Side-chain changes in a minibinder modelled against a bacterial DUF1343 domain-containing protein

The target was a DUF1343 domain-containing protein from bacteria.

Target sequence: MLHKLPLTGIDFLLKDEKLLYHLAKKRIGILTNQSALTRDYKPTAQALSERLRAALTCILTPEHGWSGFIPEGVKVSDGFDSQLGLPIFSLYGMRQKSLHEIDIDTLIIDLQDVGLRCYTYTATCAKVLEACAGSSLEIIVCDRPNPLGPKQKGPALDPHYRSFVGYLDVPFQHGQTIGELLSTYNQPLKLPLTVIPCQHDHKPYEYPWIPPSPNLPSWDSVLLYPALVFLEGTNISEGRGTSLPFTCLGAPGLDHQKLVDFINRMDGIHARPILFTPQSGDLRGKECQGAHLFITDLNKLDSFSSGLKILEFLKRNYSPFEWTEMLDNQRGYFIDYLLGTDSYRKQLEVEILPGSPLAIL

Starting binder sequence: SDDDGLTPEERRKKGRFDRKPVRRLLDFMGPPEDEDEAIEMIMENPGIRDWIASLSPEARQNALDFLREVVREYREEVEEMRR

Folding the sequences together gives this model.
């Protein structure tokens, strides 16, 4: 059966003849990646090039590598898309200098976000807006659905922990689209920004997931990402370097049957024991005992809450467990930056019963 | 994790650190063309820059050498995933 992708901002832009007539007179850059497709599976950059021709002058990307399978062999900062005949510029590292050197008067943004504050596309876009403040650059956001839906989960960002993995002042699972986030972020900046809305009525598994990153290859991985992303702040594998990125977890010598039994008491999720050997990362070449996760009821799934419980289990039951230190002058833990607060880690470190008589004089 | 018997404070004073935050930053930034470019891009993070600047000259060199090692390992992993 032929699946149709949901109607997104790009699809509505391509139907708006008045807007296209306006844009045909501009010098346009498209901030995008290979996962941004029209409803008919056509890359956004290609669809825009066909309709806007010479007005589309470059491609911008938030990171190296258009494809999760084939990293870009051409450097993004001096790269070239030979199929479209367009230069490619990189915005990774939040480089304001590179943006200011690009001769455009209009920026179209079309990126698939994943719905977590710690996923960096929204931070890149927010920094692009900051770099454009005070200019006349016109910005058009082709909105896309949030794959996690509208529910909000987890902590607000503590400004002390603001970083590349937590930039916007929103809940950890923010429940918004990239268009909504950028519209709000633009309010004090007052740039000429237009959001072309998408249909928000998306349904996981009802259409193919188009991965924005090689480590989020499936619906399962993006829906479980809020549960497993915190393992990046630990010495536990989150499945990177395997066929199951962000759908399994494990570590050398972990009691995986005990882990599986623990996870199987949760609603909406199921685990089986596995052995795996990551081909990349800190555990490269080391056999890990762990769990392969399955979503059994999407309506009952609460990946953020399940993730915190799994993290607590690992802290208490895996004797080699370690927190990863953040690289900064504040000597913080990376988990605190991923979560945007140190409060959850500190709660997990309290193994003494609350309200100990000796602690209350 | 490099368990060398050092406390976290002792490790940082010698210019040693965990690989995961650097690898996560490289995932965000993409693999650079060479190690010097990678160091420049990593040093755009003010927290990292300020920490390295606070180190003794020997420890600072150790930190830079270690960043190069992590970048090299990352680039090799990306190449292996392509195969």
């Amino acid at each position: 059966m032929l699946h149709k992708l949901p109607l997104t901002g790009i699809d509505f832009l391509l139907k708006d003849e008045k807007l296209l007539y306006h844009l045909a007179k501009k010098r346009i850059g498209i901030l995008t990646n290979q996962s941004a497709l029209t409803r008919d599976y056509k890359p956004t950059a290609q669809a825009l090039s066909e309709r806007l021709r010479a007005a589309l002058t470059c491609i911008l990307t938030p990171e190296h590598g258009w494809s999760g399978f084939i990293p870009e062999g051409v450097k993004v900062s001096d790269g070239f898309d030979s199929q479209l005949g367009l230069p490619i510029f990189s915005l990774y590292g939040m480089r304001q200098k590179s943006l200011h050197e690009i001769d455009i008067d209009t920026l179209i943004i079309d990126l698939q976000d994943v719905g977590l504050r710690c996923y960096t596309y929204t931070a890149t876009c927010a920094k692009v807006l900051e770099a454009c403040a005070g200019s006349s650059l016109e910005i058009i956001v082709c909105d896309r659905p949030n794959p996690l839906g509208p529910k909000q989960k987890g902590p607000a960002l503590d400004p002390h922990y603001r970083s590349f993995v937590g930039y916007l002042d929103v809940p950890f699972q923010h429940g918004q689209t990239i268009g909504e986030l950028l519209s709000t972020y633009n309010q004090p900046l007052k740039l000429p920004l237009t959001v072309i809305p998408c249909q928000h009525d998306h349904k996981p598994y009802e259409y193919p997931w188009i991965p924005p990153s090689p480590n989020l290859p499936s619906w399962d991985s993006v829906l479980l990402y809020p549960a497993l992303v915190f393992l990046e702040g630990t010495n536990i594998s989150e499945g990177r370097g395997t066929s199951l990125p962000f759908t399994c977890l494990g570590a050398p010598g972990l009691d995986h049957q005990k882990l599986v039994d623990f996870i199987n008491r949760m609603d909406g999720i199921h685990a089986r024991p596995i052995l795996f050997t990551p081909q990349s990362g800190d555990l490269r070449g080391k056999e890990c005992q762990g769990a392969h996760l399955f979503i059994t009821d999407l309506n009952k799934l609460d990946s953020f809450s399940s993730g915190l419980k799994i993290l607590e289990f690992l802290k208490r039951n895996y004797s080699p467990f370690e927190w990863t230190e953040m690289l900064d002058n504040q000597r913080g833990y990376f988990i605190d930056y991923l979560l945007g607060t140190d409060s959850y880690r500190k709660q997990l470190e309290v193994e003494i019963l609350p309200g100990s008589p000796l602690a209350i004089l | 994790s490099d368990d060398d018997g050092l406390t976290p404070e002792e490790r940082r004073k010698k210019g040693r650190f965990d690989r995961k935050p650097v690898r996560r930053l490289l995932d965000f930034m993409g693999p650079p063309e060479d190690e010097d470019e990678a160091i420049e891009m990593i040093m755009e993070n003010p927290g990292i820059r300020d920490w390295i600047a606070s180190l003794s000259p020997e420890a600072r060199q150790n930190a830079l050498d270690f960043l190069r090692e992590v970048v090299r390992e990352y680039r090799e992993e990306v190449e292996e995933m392509r195969r």

All structures and binding effects reported here were computed, and none was measured.

1. With Arg19→Leu, the complex was predicted to be more loosely bound. The change removed a positive charge from the binder's second helix. Neither version could be placed reliably on the target, so no contact explained the difference, and the starting design remained the parent sequence.

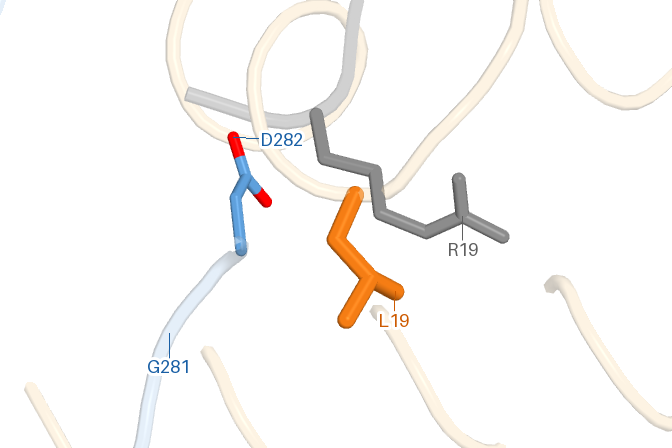
Arg19→Leu near target Gly281 and Asp282, with the old side chain in gray, the new in orange and target residues in blue. Only one of the repeated predictions is pictured each time, with dashes for its possible hydrogen bonds; the discussion ignores those that don't recur across predictions.

2. Had the binder taken on Glu77→Phe, the expected result would have been a loss of binding. An aromatic ring replaced an acid in the fifth helix, but the binding geometry stayed uncertain and the cause could not be traced. The change was discarded.

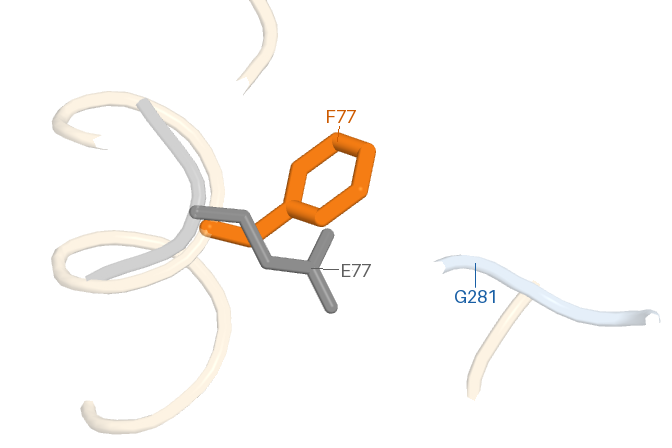
Glu77→Phe near target Gly281, with the old binder overlaid on the new pose.

3. Arg24→Gln, Leu25→Glu, Asp27→Glu and Glu44→Asp together tended to worsen predicted binding. They made the second helix more acidic and shortened a side chain in the third. No dependable pose emerged and no single change could be blamed, so the set was dropped.

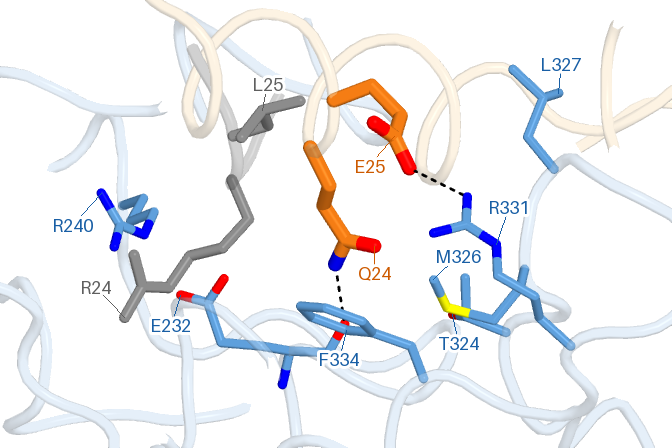
Arg24→Gln and Leu25→Glu with target residues including Glu232, Arg240 and Phe334.

4. With Leu25→Val, the modelled complex seemed more loosely bound. Valine is shorter than leucine and, branching close to the backbone, less suited to a helix. Either property may have mattered in the second helix, though there was no trustworthy pose in which to check. Leucine was retained.

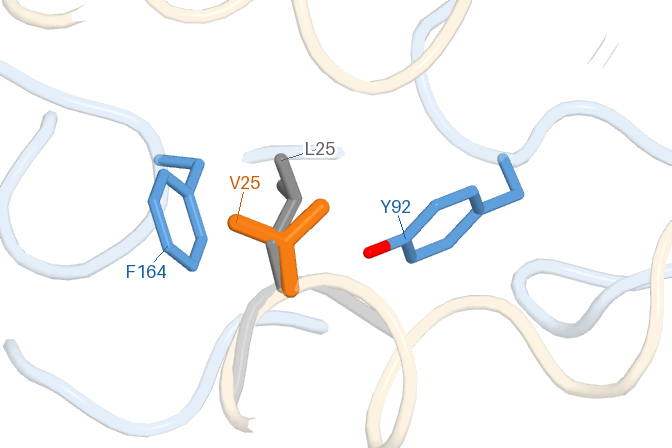
Leu25→Val near target Tyr92 and Phe164.

5. When the binder took on Asp27→Glu alone, the result was a large predicted improvement in binding. A well-defined pose appeared, in which Glu27 of the second helix formed a salt bridge with target Arg240. The extra methylene plausibly brought the carboxylate within reach of the arginine, a benefit that the accompanying changes in design 3 had presumably masked. This design became the parent sequence.

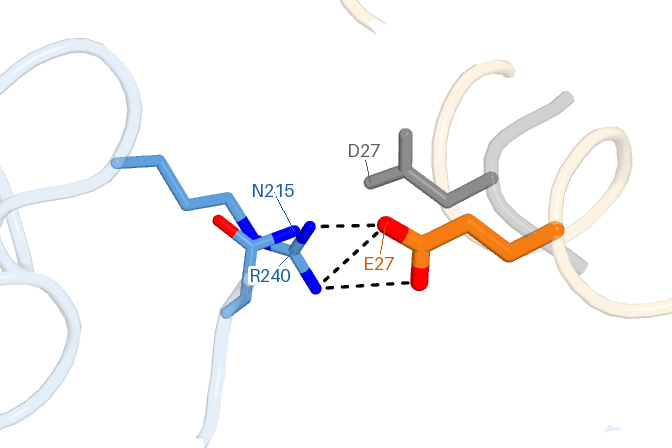
Asp27→Glu with target Asn215 and Arg240.

6. Gly30→Pro tended to worsen computed binding severely. Gly30, in the loop after the binder's second helix, had only grazed target Pro62, Glu63 and His64, yet with proline the pose became unreliable. The rigid ring may have forbidden a backbone conformation open to glycine, or crowded the target loop. Glycine was kept.

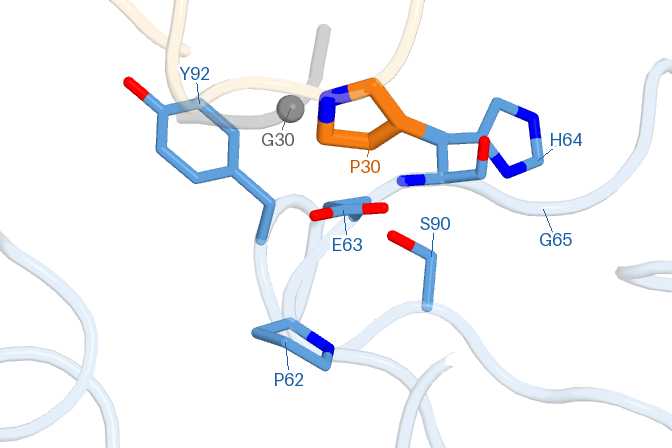
Gly30→Pro beside target Pro62, Glu63 and His64.

7. With Asp18→Asn, the complex was predicted to be less tightly bound. This binder loop residue still rested against target Thr324 and hydrogen-bonded to the backbone of Glu325, and it no longer set a negative charge near Asp282. Elsewhere, however, binder Asp2 and Arg11 lost their salt bridges to target Lys286 and Glu322, respectively. Those losses may have outweighed the relief of repulsion, and the change was rejected.

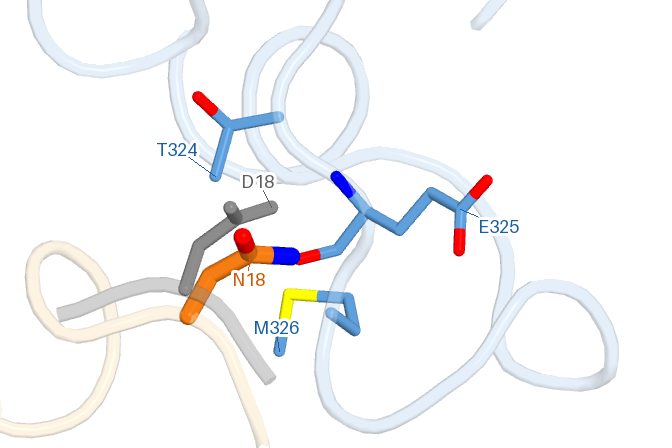
Asp18→Asn with target Thr324, Glu325 and Met326.

8. Had the binder adopted Arg24→Glu, Gly47→Ala, Glu77→Arg and Arg82→Leu, the expected result would have been a large loss of binding. The variant had no reliable pose and was discarded. In the parent sequence, Arg24 had formed a salt bridge with target Glu232, hydrogen-bonded to the Cys118 backbone and lain against Phe164, Val165 and Phe334, despite the nearby positive charge of Arg240. Binder Gly47 had skimmed target Asp328 and Asn329, while Glu77 had hydrogen-bonded to target Ser280, and Arg82 to the backbone of target His64 and Gly65. Placing an acid opposite Glu232 was a likely cause, but it was not tested alone.

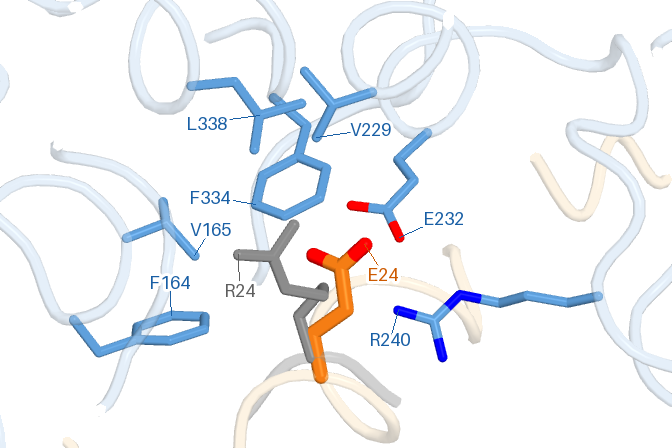
Arg24→Glu, overlaid on the earlier pose, with target residues including Phe164, Glu232, Arg240 and Phe334.

9. Phe28→Glu tended to weaken predicted binding greatly. From the second helix, the ring had nestled against target Gly93, Met94, Thr120, Ala123 and Phe164, whereas the glutamate variant could not be placed with confidence. This largely nonpolar patch probably could not repay the cost of stripping water from a carboxylate. The parent sequence stood.

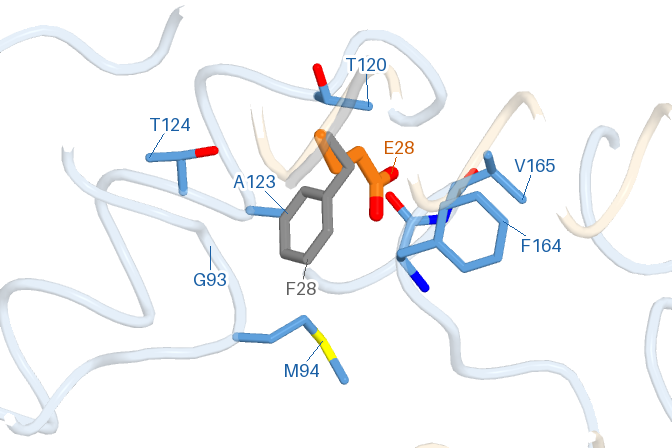
Phe28→Glu, overlaid on the earlier pose, with target residues including Met94, Thr120, Ala123 and Phe164.

10. With Gly47→Ile, the modelled complex seemed more tightly bound. Glycine in the fourth helix had scarcely reached target Asp328 and Asn329, but isoleucine packed against Ser163, Met326 and Tyr337, probably covering nonpolar surface that had gone unused. The pose also shifted. Binder Arg24 gained a hydrogen bond to target Tyr225, and the backbone of binder Asp50 one to target Arg331. Binder Arg19 left target Gly281 and Asp282, and binder Asp18 now lay near the like charge of target Glu325 instead of Asp282. The change was carried forward.

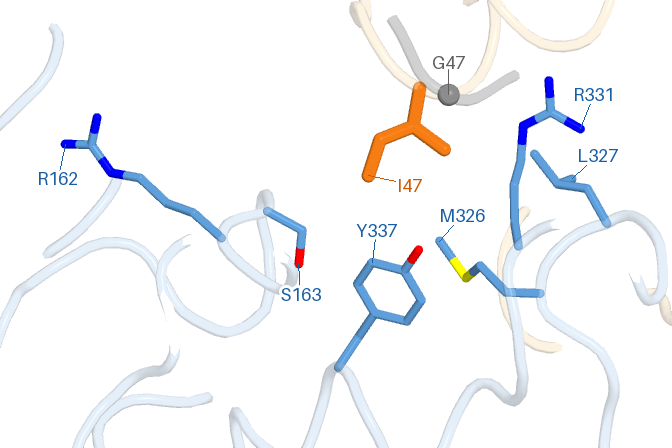
Gly47→Ile with target residues including Ser163, Met326 and Tyr337, the old binder overlaid on the new pose.

11. When the binder took on Trp51→Tyr, the result was a predicted improvement in binding. The smaller ring, also in the fourth helix, kept contact with target Leu327 and Arg331 and exchanged a hydrogen bond to Asp328 for packing against it. Binder Arg11 and Arg12 gained salt bridges to target Glu325 and Asp328, respectively, although Arg12 also approached the positive Arg331 and binder Lys20 stopped packing against target Glu232. The gain may therefore have come indirectly, through the first helix. Tyr51 entered the parent sequence.

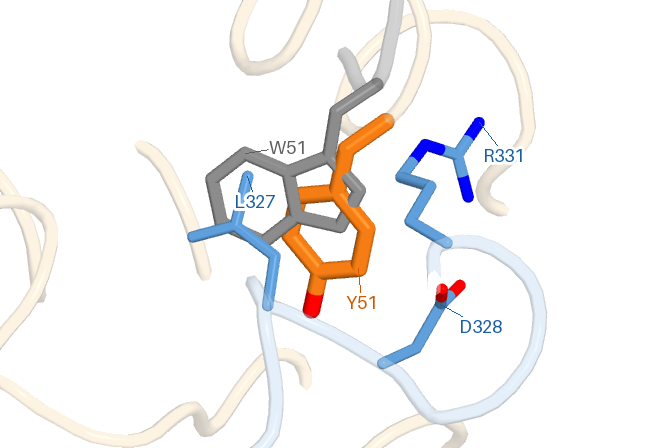
Trp51→Tyr with target Leu327, Asp328 and Arg331.

12. Met29→Glu tended to worsen computed binding. At the end of the second helix, methionine had lain against target Tyr92 and shared a main-chain hydrogen bond with His64. Glutamate only brushed Pro62, His64, Tyr92 and Thr124. Nearby contacts were rearranged, with binder Pro31 gaining a backbone hydrogen bond to target His64 and binder Pro32 losing its packing there. In this setting the acid apparently gave up nonpolar contact without finding a charged partner, and the design was set aside.

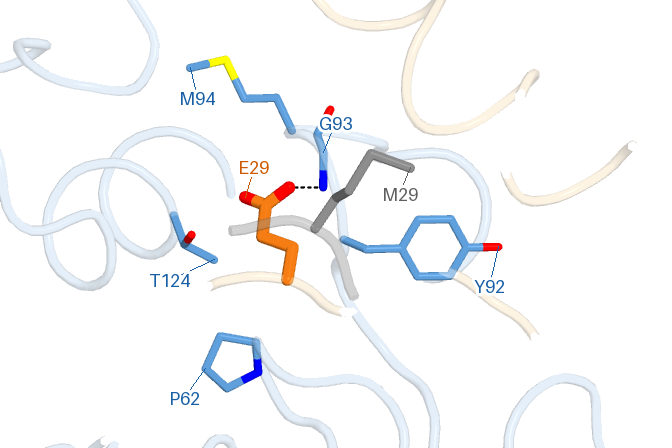
Met29→Glu with target residues including Pro62, Tyr92 and Thr124.

13. With Phe28→Met, Met29→Glu, Pro31→Val and Asn45→Glu, the complex was predicted to be more tightly bound. Met28 preserved the packing against target Thr120 and Phe164, though not Tyr92. Glu29 now formed a salt bridge with target Arg95 and kept the main-chain bond to His64, which binder Val31, like the proline before it, merely grazed. At loop position 45, asparagine had hardly reached target Phe164, whereas glutamate packed against it and paired with Lys127. The new salt bridges plausibly outweighed the loss of the hydrogen bonds gained in design 10, but no change could be credited individually. Since Glu29 alone had been unfavorable, any value it had depended on its companions. All four changes passed into the parent sequence.

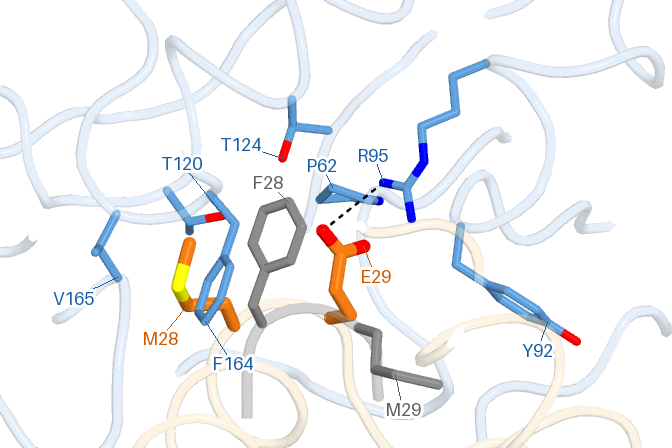
Phe28→Met and Met29→Glu with target residues including Tyr92, Arg95, Thr120 and Phe164.

14. Had the binder adopted Arg75→Lys, little or no change in binding would have been expected. Both side chains are positive, and neither made a persistent contact with the target from this position in the fifth helix. Arginine was left in place.

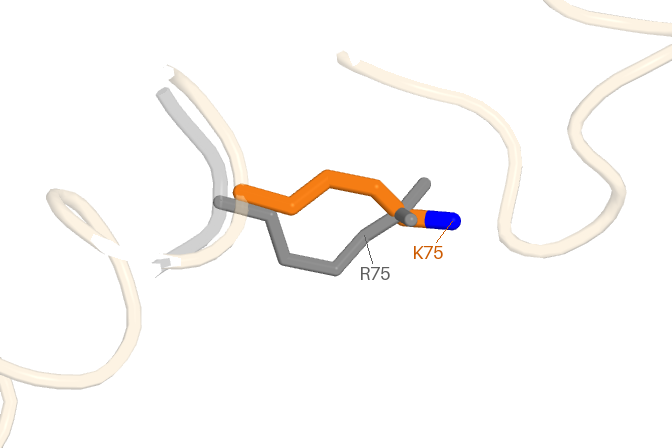
Arg75→Lys, with no target residue close enough to be drawn.

15. Glu33→Asp tended to leave predicted binding alone. This binder loop residue went from lightly touching target Lys75 to lightly touching His64. Its charge was conserved and its contacts were marginal, which probably made its length unimportant. The parent sequence was unchanged.

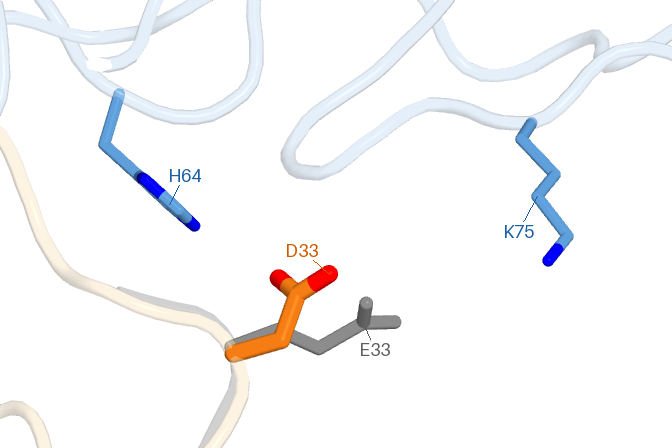
Glu33→Asp near target His64 and Lys75.

16. With Glu37→Asp, the modelled complex seemed about as tightly bound as before. This third-helix residue still packed against target Tyr92, now hydrogen-bonding to it through its own backbone. Binder Glu29 and Pro32 lost their contacts with target His64 at no evident net cost. The change was not adopted.

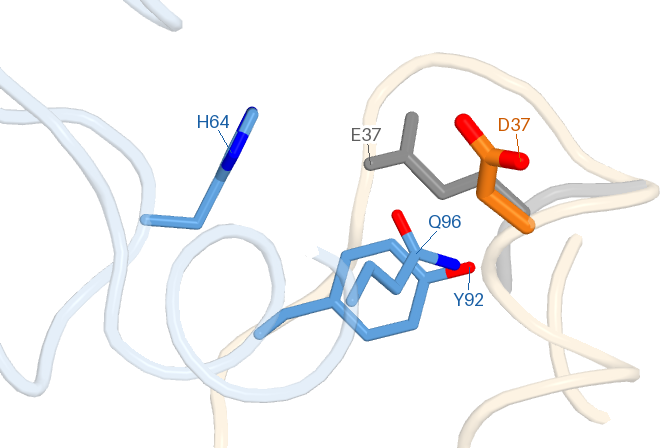
Glu37→Asp with target His64, Tyr92 and Gln96.

Design 13 was the best overall, with a confidently modelled interface and far better predicted binding than the starting design. It carried Asp27→Glu, Phe28→Met, Met29→Glu, Pro31→Val, Asn45→Glu, Gly47→Ile and Trp51→Tyr.

Final binder sequence: SDDDGLTPEERRKKGRFDRKPVRRLLEMEGVPEDEDEAIEMIMEEPIIRDYIASLSPEARQNALDFLREVVREYREEVEEMRR

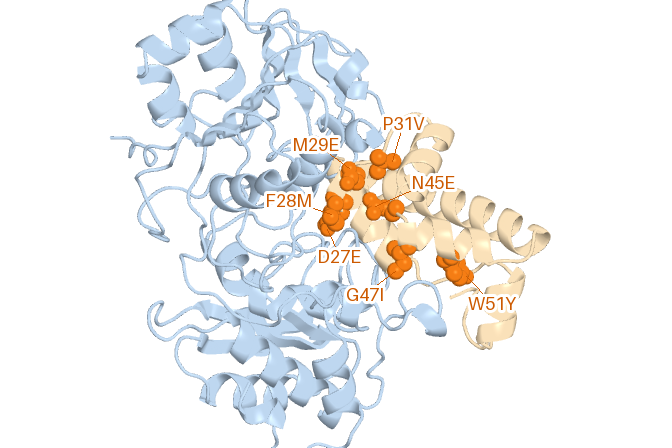
The final complex, with the target in pale blue, the binder in pale orange and side chains that differ from the start as orange spheres.

The predictions favored a binder whose second helix combined nonpolar packing around target Phe164 with well-placed charges. The clearest preference was for glutamate over aspartate at binder position 27, where it reached target Arg240 and Asn215. Binder Arg24 paired with target Glu232 while lying against Phe164 and Phe334, and both designs that replaced it fared worse, although each carried other changes. Leucine was preferred at position 25, as was a nonpolar residue at 28, either phenylalanine or, in the final combination, methionine. In the fourth helix, the models favored isoleucine at 47 against target Met326 and Tyr337, and tyrosine at 51 against Leu327, Asp328 and Arg331.

Further salt bridges joined binder Arg11, Arg12, Glu29 and Glu45 to target Glu325, Asp328, Arg95 and Lys127, respectively, and binder Glu77 and Glu80 to target Arg284. Conservative changes at binder positions 33, 37 and 75 made little difference. The predictions argued against an acid at 28, proline at 30, glutamate introduced alone at 29, and the neutral replacements tried at 18, 19 and 77.